# Side-chain changes in a minibinder against FliS

The target was the flagellar secretion chaperone FliS.

Target sequence: MIPNNPYQTYRNNAILTATKEELTLMLYDGALKFCNQNIKALEDKDFEAAHVLNMRVQDIIQEFQLSLDDQYEISESFVLLYDYLYRRTVEGNIQKDKEIMEEVRGLLKELRDTWKEAMQLAKKRPMAQAIVNE

Starting binder sequence: EDEDEDEEDELSRYRRNARDLKQLLKQLKKAIKLLNGADDDEDEEDEEEEEEEDDDDDDDDDDDDDDDGDDSPEKIREALLLIMDFMKAVRPI

A model of the two together, with the target as the first chain:
Amino acid sequence: MIPNNPYQTYRNNAILTATKEELTLMLYDGALKFCNQNIKALEDKDFEAAHVLNMRVQDIIQEFQLSLDDQYEISESFVLLYDYLYRRTVEGNIQKDKEIMEEVRGLLKELRDTWKEAMQLAKKRPMAQAIVNE
Amino acid sequence: EDEDEDEEDELSRYRRNARDLKQLLKQLKKAIKLLNGADDDEDEEDEEEEEEEDDDDDDDDDDDDDDDGDDSPEKIREALLLIMDFMKAVRPI
Repeated sequence: MIPNNPYQTYRNNAILTATKEELTLMLYDGALKFCNQNIKALEDKDFEAAHVLNMRVQDIIQEFQLSLDDQYEISESFVLLYDYLYRRTVEGNIQKDKEIMEEVRGLLKELRDTWKEAMQLAKKRPMAQAIVNE
Repeated sequence: EDEDEDEEDELSRYRRNARDLKQLLKQLKKAIKLLNGADDDEDEEDEEEEEEEDDDDDDDDDDDDDDDGDDSPEKIREALLLIMDFMKAVRPI
């Protein structure tokens, strides 16, 4: 896997310096940004922009679904959570329904806040070490 | 007719999934708060008793006083496992 493209080389280098947790946070933040822009577009009745922004949200939710590690018991709940988010996002696009997209945004915000708090907790105390050393 | 029954089942599934998802997020938030509360308070048992007279005893700091009785070692372990599994499941591999 040696990139022949100089642009690919420098982008791969940037990705390799971001932690896995930072990449996840960036995806949540991106999804929230697109949700906010989608809701604004719906309020303005700019349905072409709303469609494009909704598709961006769908793309990010699909990335969460793709990257989910399903070997953990909690993963079953996240399979359902991301599937629900994806389906609601699609329905919000079909109906051009701001309230559906506000629901999606709210759930994504709770996920993002929870993830950020978990990252901060892991920084203060190594969770793996605390459990393993016990 | 057929569509009505299919829509009702799908709607019920969505509503149940939404409840389960909110409960999961609430569980995660509570686990994080428990773990942060145990660390941020430093010592859940004694420090608040003596510090109550000092700076927070007039206000209780609802989080600290209420959480002292709930900081059993088993709940802390469960919270740690839940948060570890959450982070390992969600982060990109």

All structures and effects on binding described here came from a prediction model, and none was measured in the laboratory.

## The helical faces around target W115 and Y84

The first candidate carried M84F and F86I, and there was reason to expect weaker binding than with the parent sequence, meaning the best design so far. Both positions lay in binder helix 2. M84 had made no steady contact, whereas F86 had rested against target F78, T114, W115 and A118. The candidate could not be placed reliably on the target. Isoleucine may have filled the ring's aromatic surroundings poorly, or F84 may have been too bulky. Neither mutation was kept.

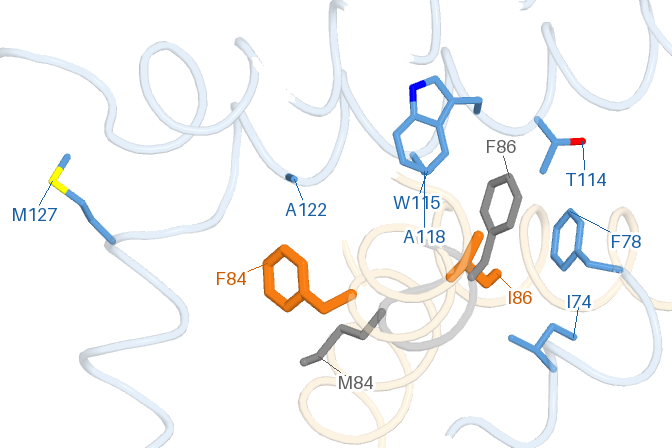
F86I and M84F near target F78, T114, W115 and A118, with old side chains in gray, new ones in orange and target residues in blue. Here and below, any dashes link polar atoms that lie close in one sampled model; a bond that most other predictions lack is treated as absent in the text.

Judged against the parent sequence, L21T conferred no clear change in predicted binding. In binder helix 1, leucine had touched target L81, and threonine reached both L81 and S77. The site appeared to tolerate a smaller, partly polar side chain, but the parent sequence stayed.

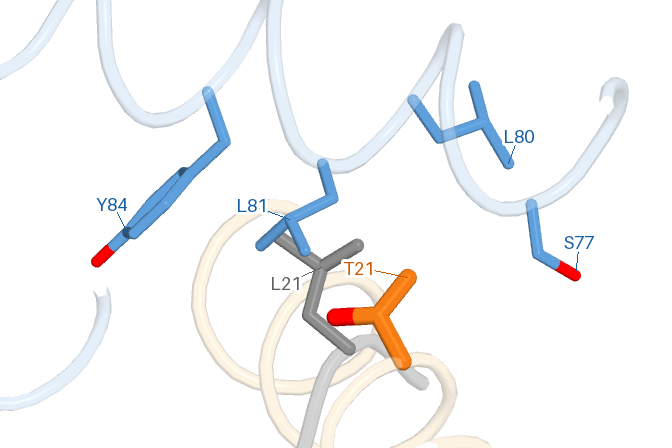
L21T with target S77, L80, L81 and Y84.

The flag on Y14F with K29E was a possible no-op for predicted affinity. In helix 1, F14 kept the tyrosine's contact with target Y84 but not with R87, and E29 gave up the lysine's contact with target T114. Binder N17 gained a contact with target L80. The lost contacts were either minor or offset, and the pair was set aside.

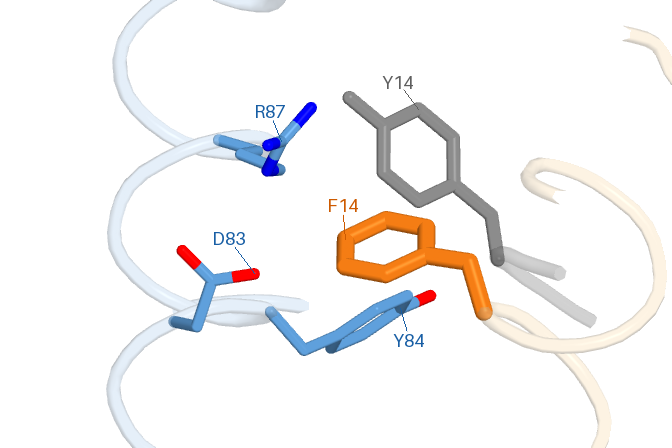
Y14F with target D83, Y84 and R87.

The D85Q variant was predicted to bind the target about as well as the parent sequence. Glutamine kept this helix 2 position against target Y72, and its longer side chain also reached target I74 and hydrogen-bonded to its backbone. Binder P92 picked up target T24. An exposed hydrogen bond often just replaces one to water, which may explain the even result. D85 remained.

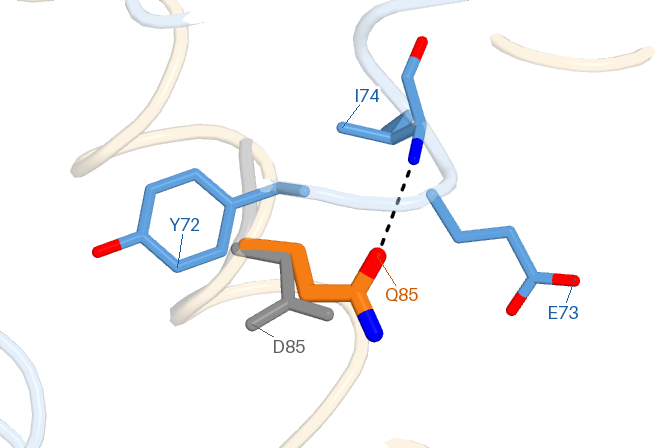
D85Q with target Y72, E73 and I74.

## The helix ends and the binder's terminal loop

For L28F, L35F and L80V together, there was reason to expect weaker binding. Binder L28 and L35 in helix 1 had met target I74 and T114, and L121, respectively, while L80 in helix 2 had met target I131. No trustworthy arrangement of the complex emerged. The rigid rings may have crowded the interface, or valine may have fallen short of its partner. All three were discarded.

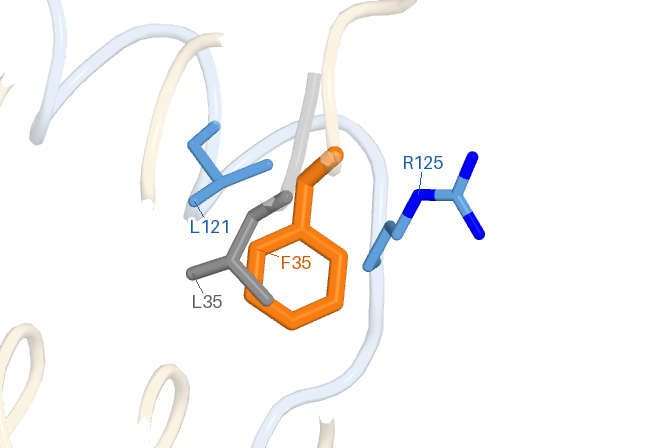
L35F with target L121 and R125.

Against the parent sequence, Y14S with R91F conferred diminished predicted binding. Binder Y14 had covered target Y84 and R87. R91, in the loop after helix 2, had lain against target K20, E21 and W115, forming a salt bridge with E21 despite the like charge of K20. The candidate's position on the target was uncertain. Phenylalanine could not form that bridge and serine offered little surface, so either could have contributed. The pair was dropped.

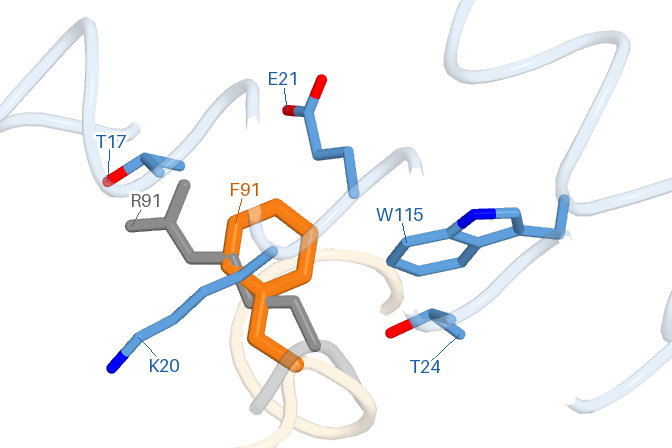
R91F with target K20, E21, T24 and W115.

D2I with M84A was flagged for a predicted affinity gain. Position 2, at the start of helix 1, had no steady target contact before or after. A84, unlike the methionine, sat against target I131 and V132. Nearby, binder I83 gained target L121, M87 gained V132, and K88 hydrogen-bonded to the backbone of I131. A small side chain plausibly let the target's C-terminal segment settle closer, although M84A was not tested alone. Both mutations entered the parent sequence.

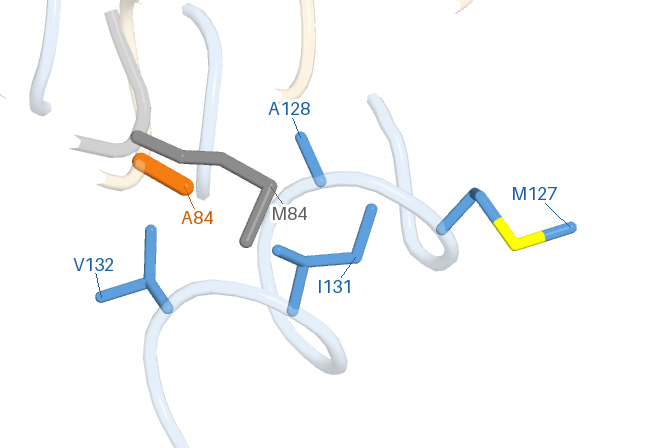
M84A with target M127, A128, I131 and V132.

The variant with D85F and R91H was predicted to bind the target worse. Binder D85 had touched target Y72, and R91 now had a hydrogen bond to the backbone of target V132 alongside its bridge to E21. The model found no convincing placement for the candidate. Histidine, shorter and mostly uncharged, seemed unlikely to serve both partners, though the ring at 85 may also have interfered. Neither was retained.

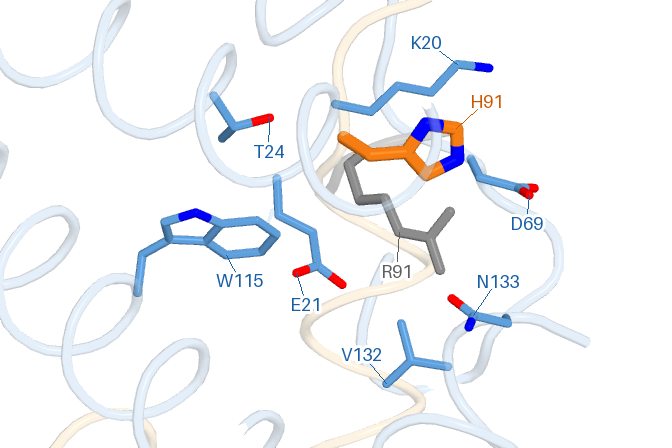
R91H with target K20, E21, W115 and V132.

## The surfaces at target R87 and L121

There was reason to expect that Y14F alone left binding neither stronger nor weaker. The phenylalanine still lay against target Y84 and R87 but lacked the tyrosine's hydrogen bond to R87, while binder E10 formed a salt bridge with that arginine. The hydroxyl seemed dispensable, perhaps because the bridge compensated. The parent sequence was unchanged.

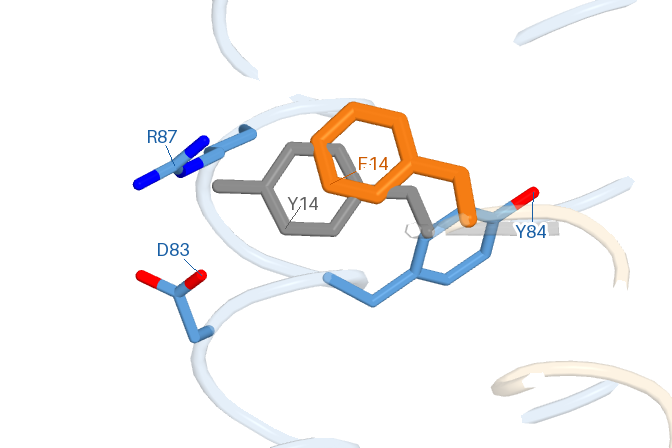
Y14F with target D83, Y84 and R87.

Judged against the parent sequence, I83D conferred diminished predicted binding. The isoleucine in helix 2 had packed against target L121, and with aspartate the complex could not be modelled with confidence. A carboxylate is costly to bury against a leucine, and aspartate also favors helices poorly, so either effect could have been responsible. I83 stayed.

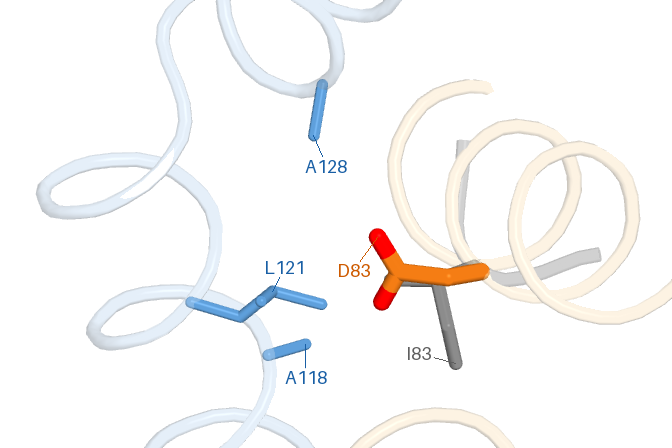
I83D with target A118, L121 and A128.

The flag on N36R was a possible no-op for predicted affinity. Asparagine, late in helix 1, had only grazed target L121, and arginine merely brushed E117 and L121, forming no salt bridge with the glutamate. Binder P92 gained a contact with target L23. Position 36 seemed too peripheral for the charge to matter, and the mutation was not adopted.

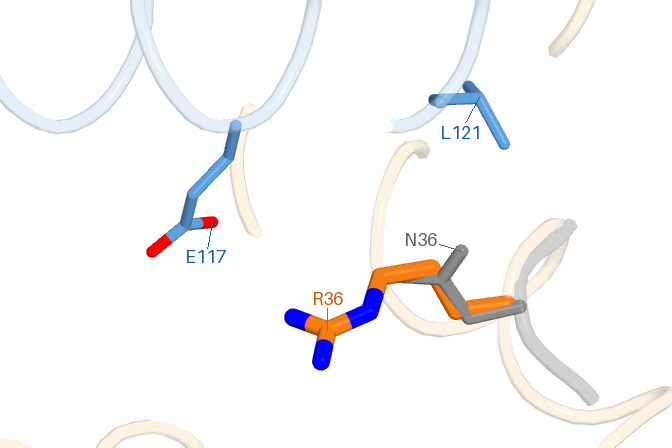
N36R with target E117 and L121.

The variant carrying Y14N, N17Q and Q23R, all in helix 1, was predicted to bind the target better. N14 kept contact with target Y84 but lost the tyrosine's packing and hydrogen bond with R87. Q17 rested on Y84, where the shorter asparagine had only skimmed target L80. Position 23 had no steady contact either way. Binder P92 gained target T24, and K29 lost T114. Glutamine's reach may have helped, but no mutation could be credited individually. All three were carried forward.

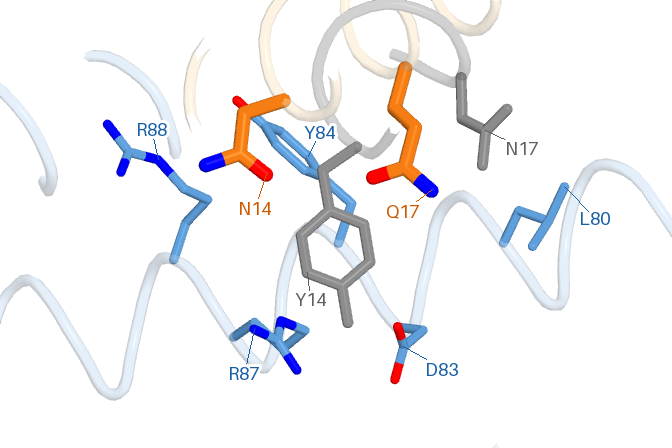
Y14N and N17Q with target L80, D83, Y84 and R87.

## The hydrophobic core and its rim

With L80F, K88R and R91Y, there was reason to expect much weaker binding. Binder F80 kept the leucine's contact with target A128 and added R125. R88 still touched target Y72 and V132 but lost the lysine's hydrogen bond to the I131 backbone. Y91 stayed beside target K20 and E21, without the salt bridge, the W115 contact or the hydrogen bond to V132. Losing these polar anchors probably outweighed the added packing, and the candidate was rejected.

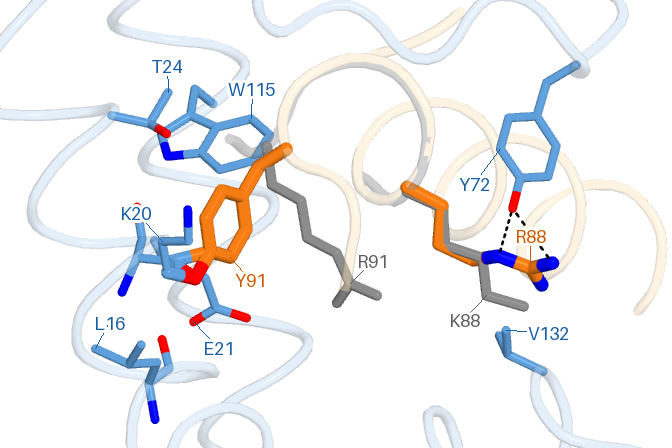
R91Y and K88R with target K20, E21, Y72, W115 and V132.

Compared with the parent sequence, K22R with L28W conferred greatly diminished predicted binding. Binder K22 had scarcely reached target L107 and E110, whereas R22 packed against the first and formed a salt bridge with the second. W28 added target I74 and F78 to the leucine's T114 contact. However, binder L24 lost those same I74 and F78 contacts, and P92 lost T24. The indole seemed to displace a neighbor, which could explain why new contacts did not help. Both mutations were left behind.

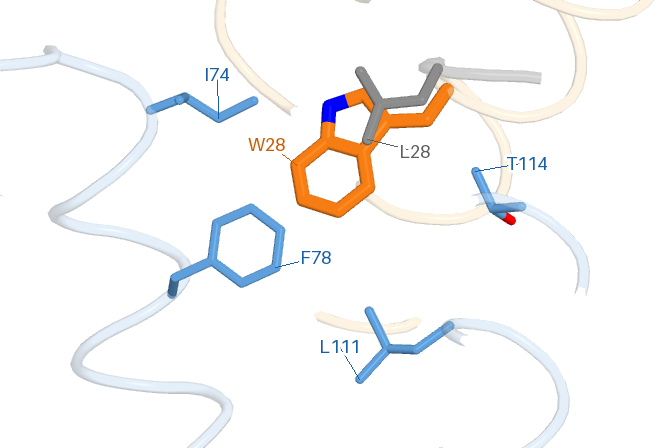
L28W with target I74, F78, L111 and T114.

I32S, D39R and A84L together were flagged for a predicted affinity loss. Binder I32 in helix 1 had packed against target E117 and A118, which serine hardly reached. Position 39 made no steady contact with either charge. L84 touched target A128 and I131, where alanine had touched I131 and V132. Lost hydrophobic surface at 32 and extra bulk at 84 were both plausible causes. The parent sequence stood.

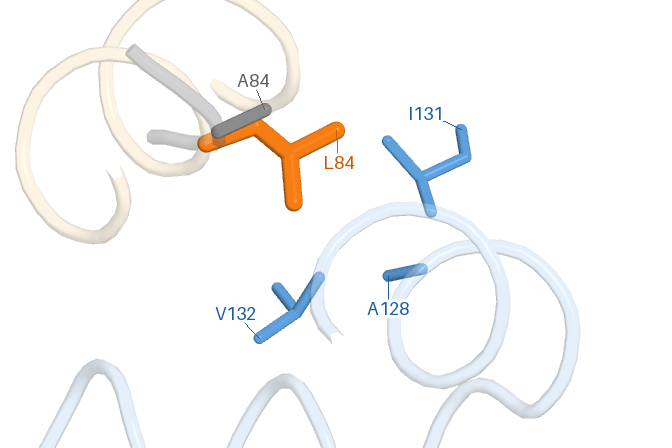
A84L with target A128, I131 and V132.

## The patches at target L107 and E21

The A18L variant was predicted to bind the target better. Alanine in helix 1 had touched only target Y84, while leucine spanned Y84 and L107. Binder P92 lost its contact with target T24, evidently at little cost. Since this mutation stood alone, the gain could be assigned to it, most likely through filling a hydrophobic gap. It joined the parent sequence.

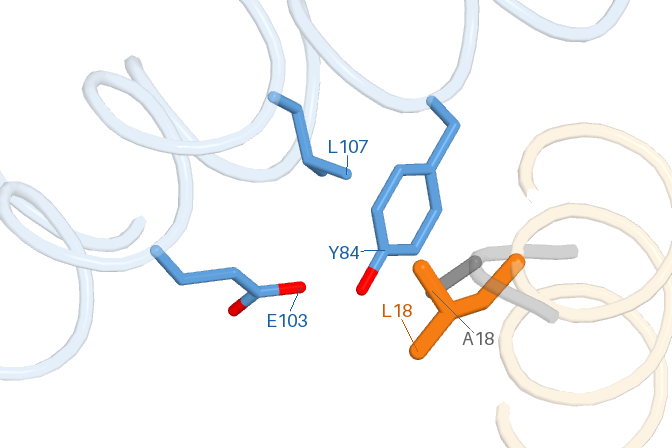
A18L with target Y84, E103 and L107.

For L28M with R91K, there was reason to expect much weaker binding. Binder M28 touched target T114 as leucine had, although L24 lost target S77. K91 preserved the salt bridge with target E21 and the contact with K20, but lost the packing on W115 and the hydrogen bond to the V132 backbone. This suggested that positive charge could not replace arginine's flat, hydrogen-bonding guanidinium group, though methionine may have shared the blame. Neither was kept.

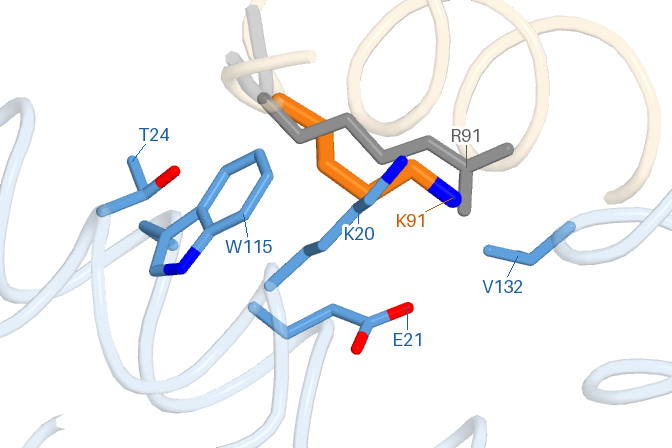
R91K with target K20, E21, W115 and V132.

Judged against the parent sequence, E3L with L21I conferred improved predicted binding. Binder position 3 made no steady target contact in either form. I21 kept target L81 and exchanged the leucine's L107 contact for Y84. The branched side chain may have fitted better beside binder L18, which already covered L107, but the contacts did not clearly explain the gain, and E3L could have acted indirectly. Both were carried forward.

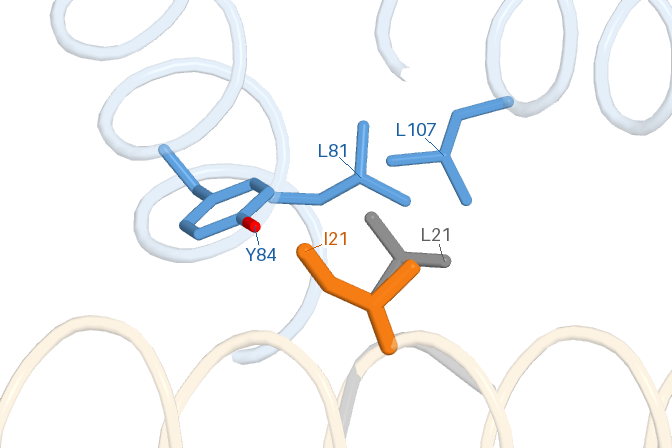
L21I with target L81, Y84 and L107.

The flag on I83L with R91K was a predicted affinity loss. Binder I83 had packed against target A118 and L121, whereas leucine only grazed L121. K91 lost the arginine's links to target K20, E21, W115 and V132, and just brushed T24 and S67. Binder M87 and K88 also lost target V132, and K88 no longer hydrogen-bonded to I131. The hold on the target's C-terminal segment appeared to loosen, through either mutation or both. The pair was discarded.

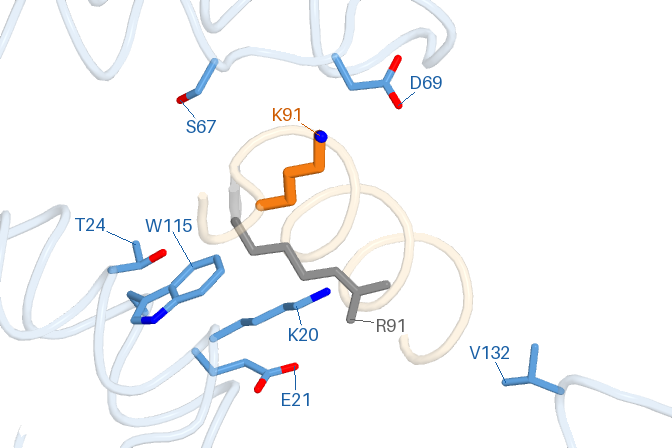
R91K with target K20, E21, T24, S67, W115 and V132.

## The whole interface

The best design was the parent sequence that emerged from E3L and L21I, carrying D2I, E3L, Y14N, N17Q, A18L, L21I, Q23R and M84A. It was predicted to bind far better than the starting design, with a confidently modelled interface.

Final binder sequence: EILDEDEEDELSRNRRQLRDIKRLLKQLKKAIKLLNGADDDEDEEDEEEEEEEDDDDDDDDDDDDDDDGDDSPEKIREALLLIADFMKAVRPI

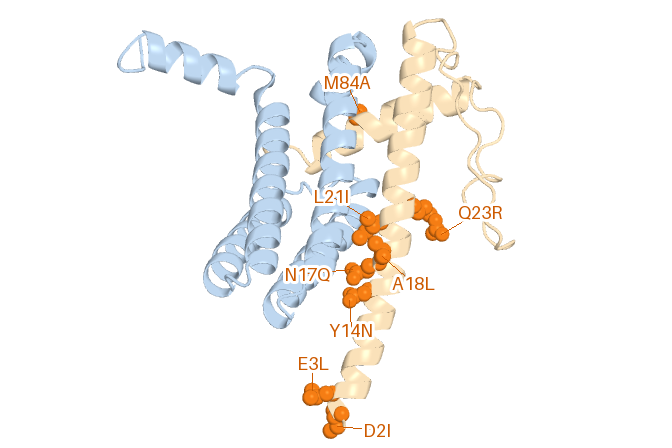
The final complex, with the target in pale blue, the binder in pale orange and side chains that differ from the start as orange spheres.

The predictions favored a hydrophobic stripe along binder helix 1. L18 and I21 covered target L81, Y84 and L107, and L24, L25 and L28 met target I74, F78, L111 and T114. I32 and L35 continued toward target A118 and L121. At the stripe's polar end, binder N14 and Q17 hydrogen-bonded to target R87, and R13 formed a salt bridge with target D83.

On helix 2, the predictions favored binder F86, M87 and V90 around target W115, isoleucine at 83 against target L121, and a small residue at 84 beside target I131. Binder K88 and R91 held the backbone of the target's C-terminal segment, with R91 also bridging to target E21. Every candidate that replaced R91 or L28 was predicted to bind worse, though each carried other mutations too.

The modelled results argued against a negative charge at binder position 83 and, less directly, against bulk at 28 or 84 and against shrinking I32 or F86. Extra polar contacts at the rim, as with D85Q, brought no predicted benefit. The clearest single predicted gain came from extending a hydrophobic side chain at binder position 18 to span target Y84 and L107.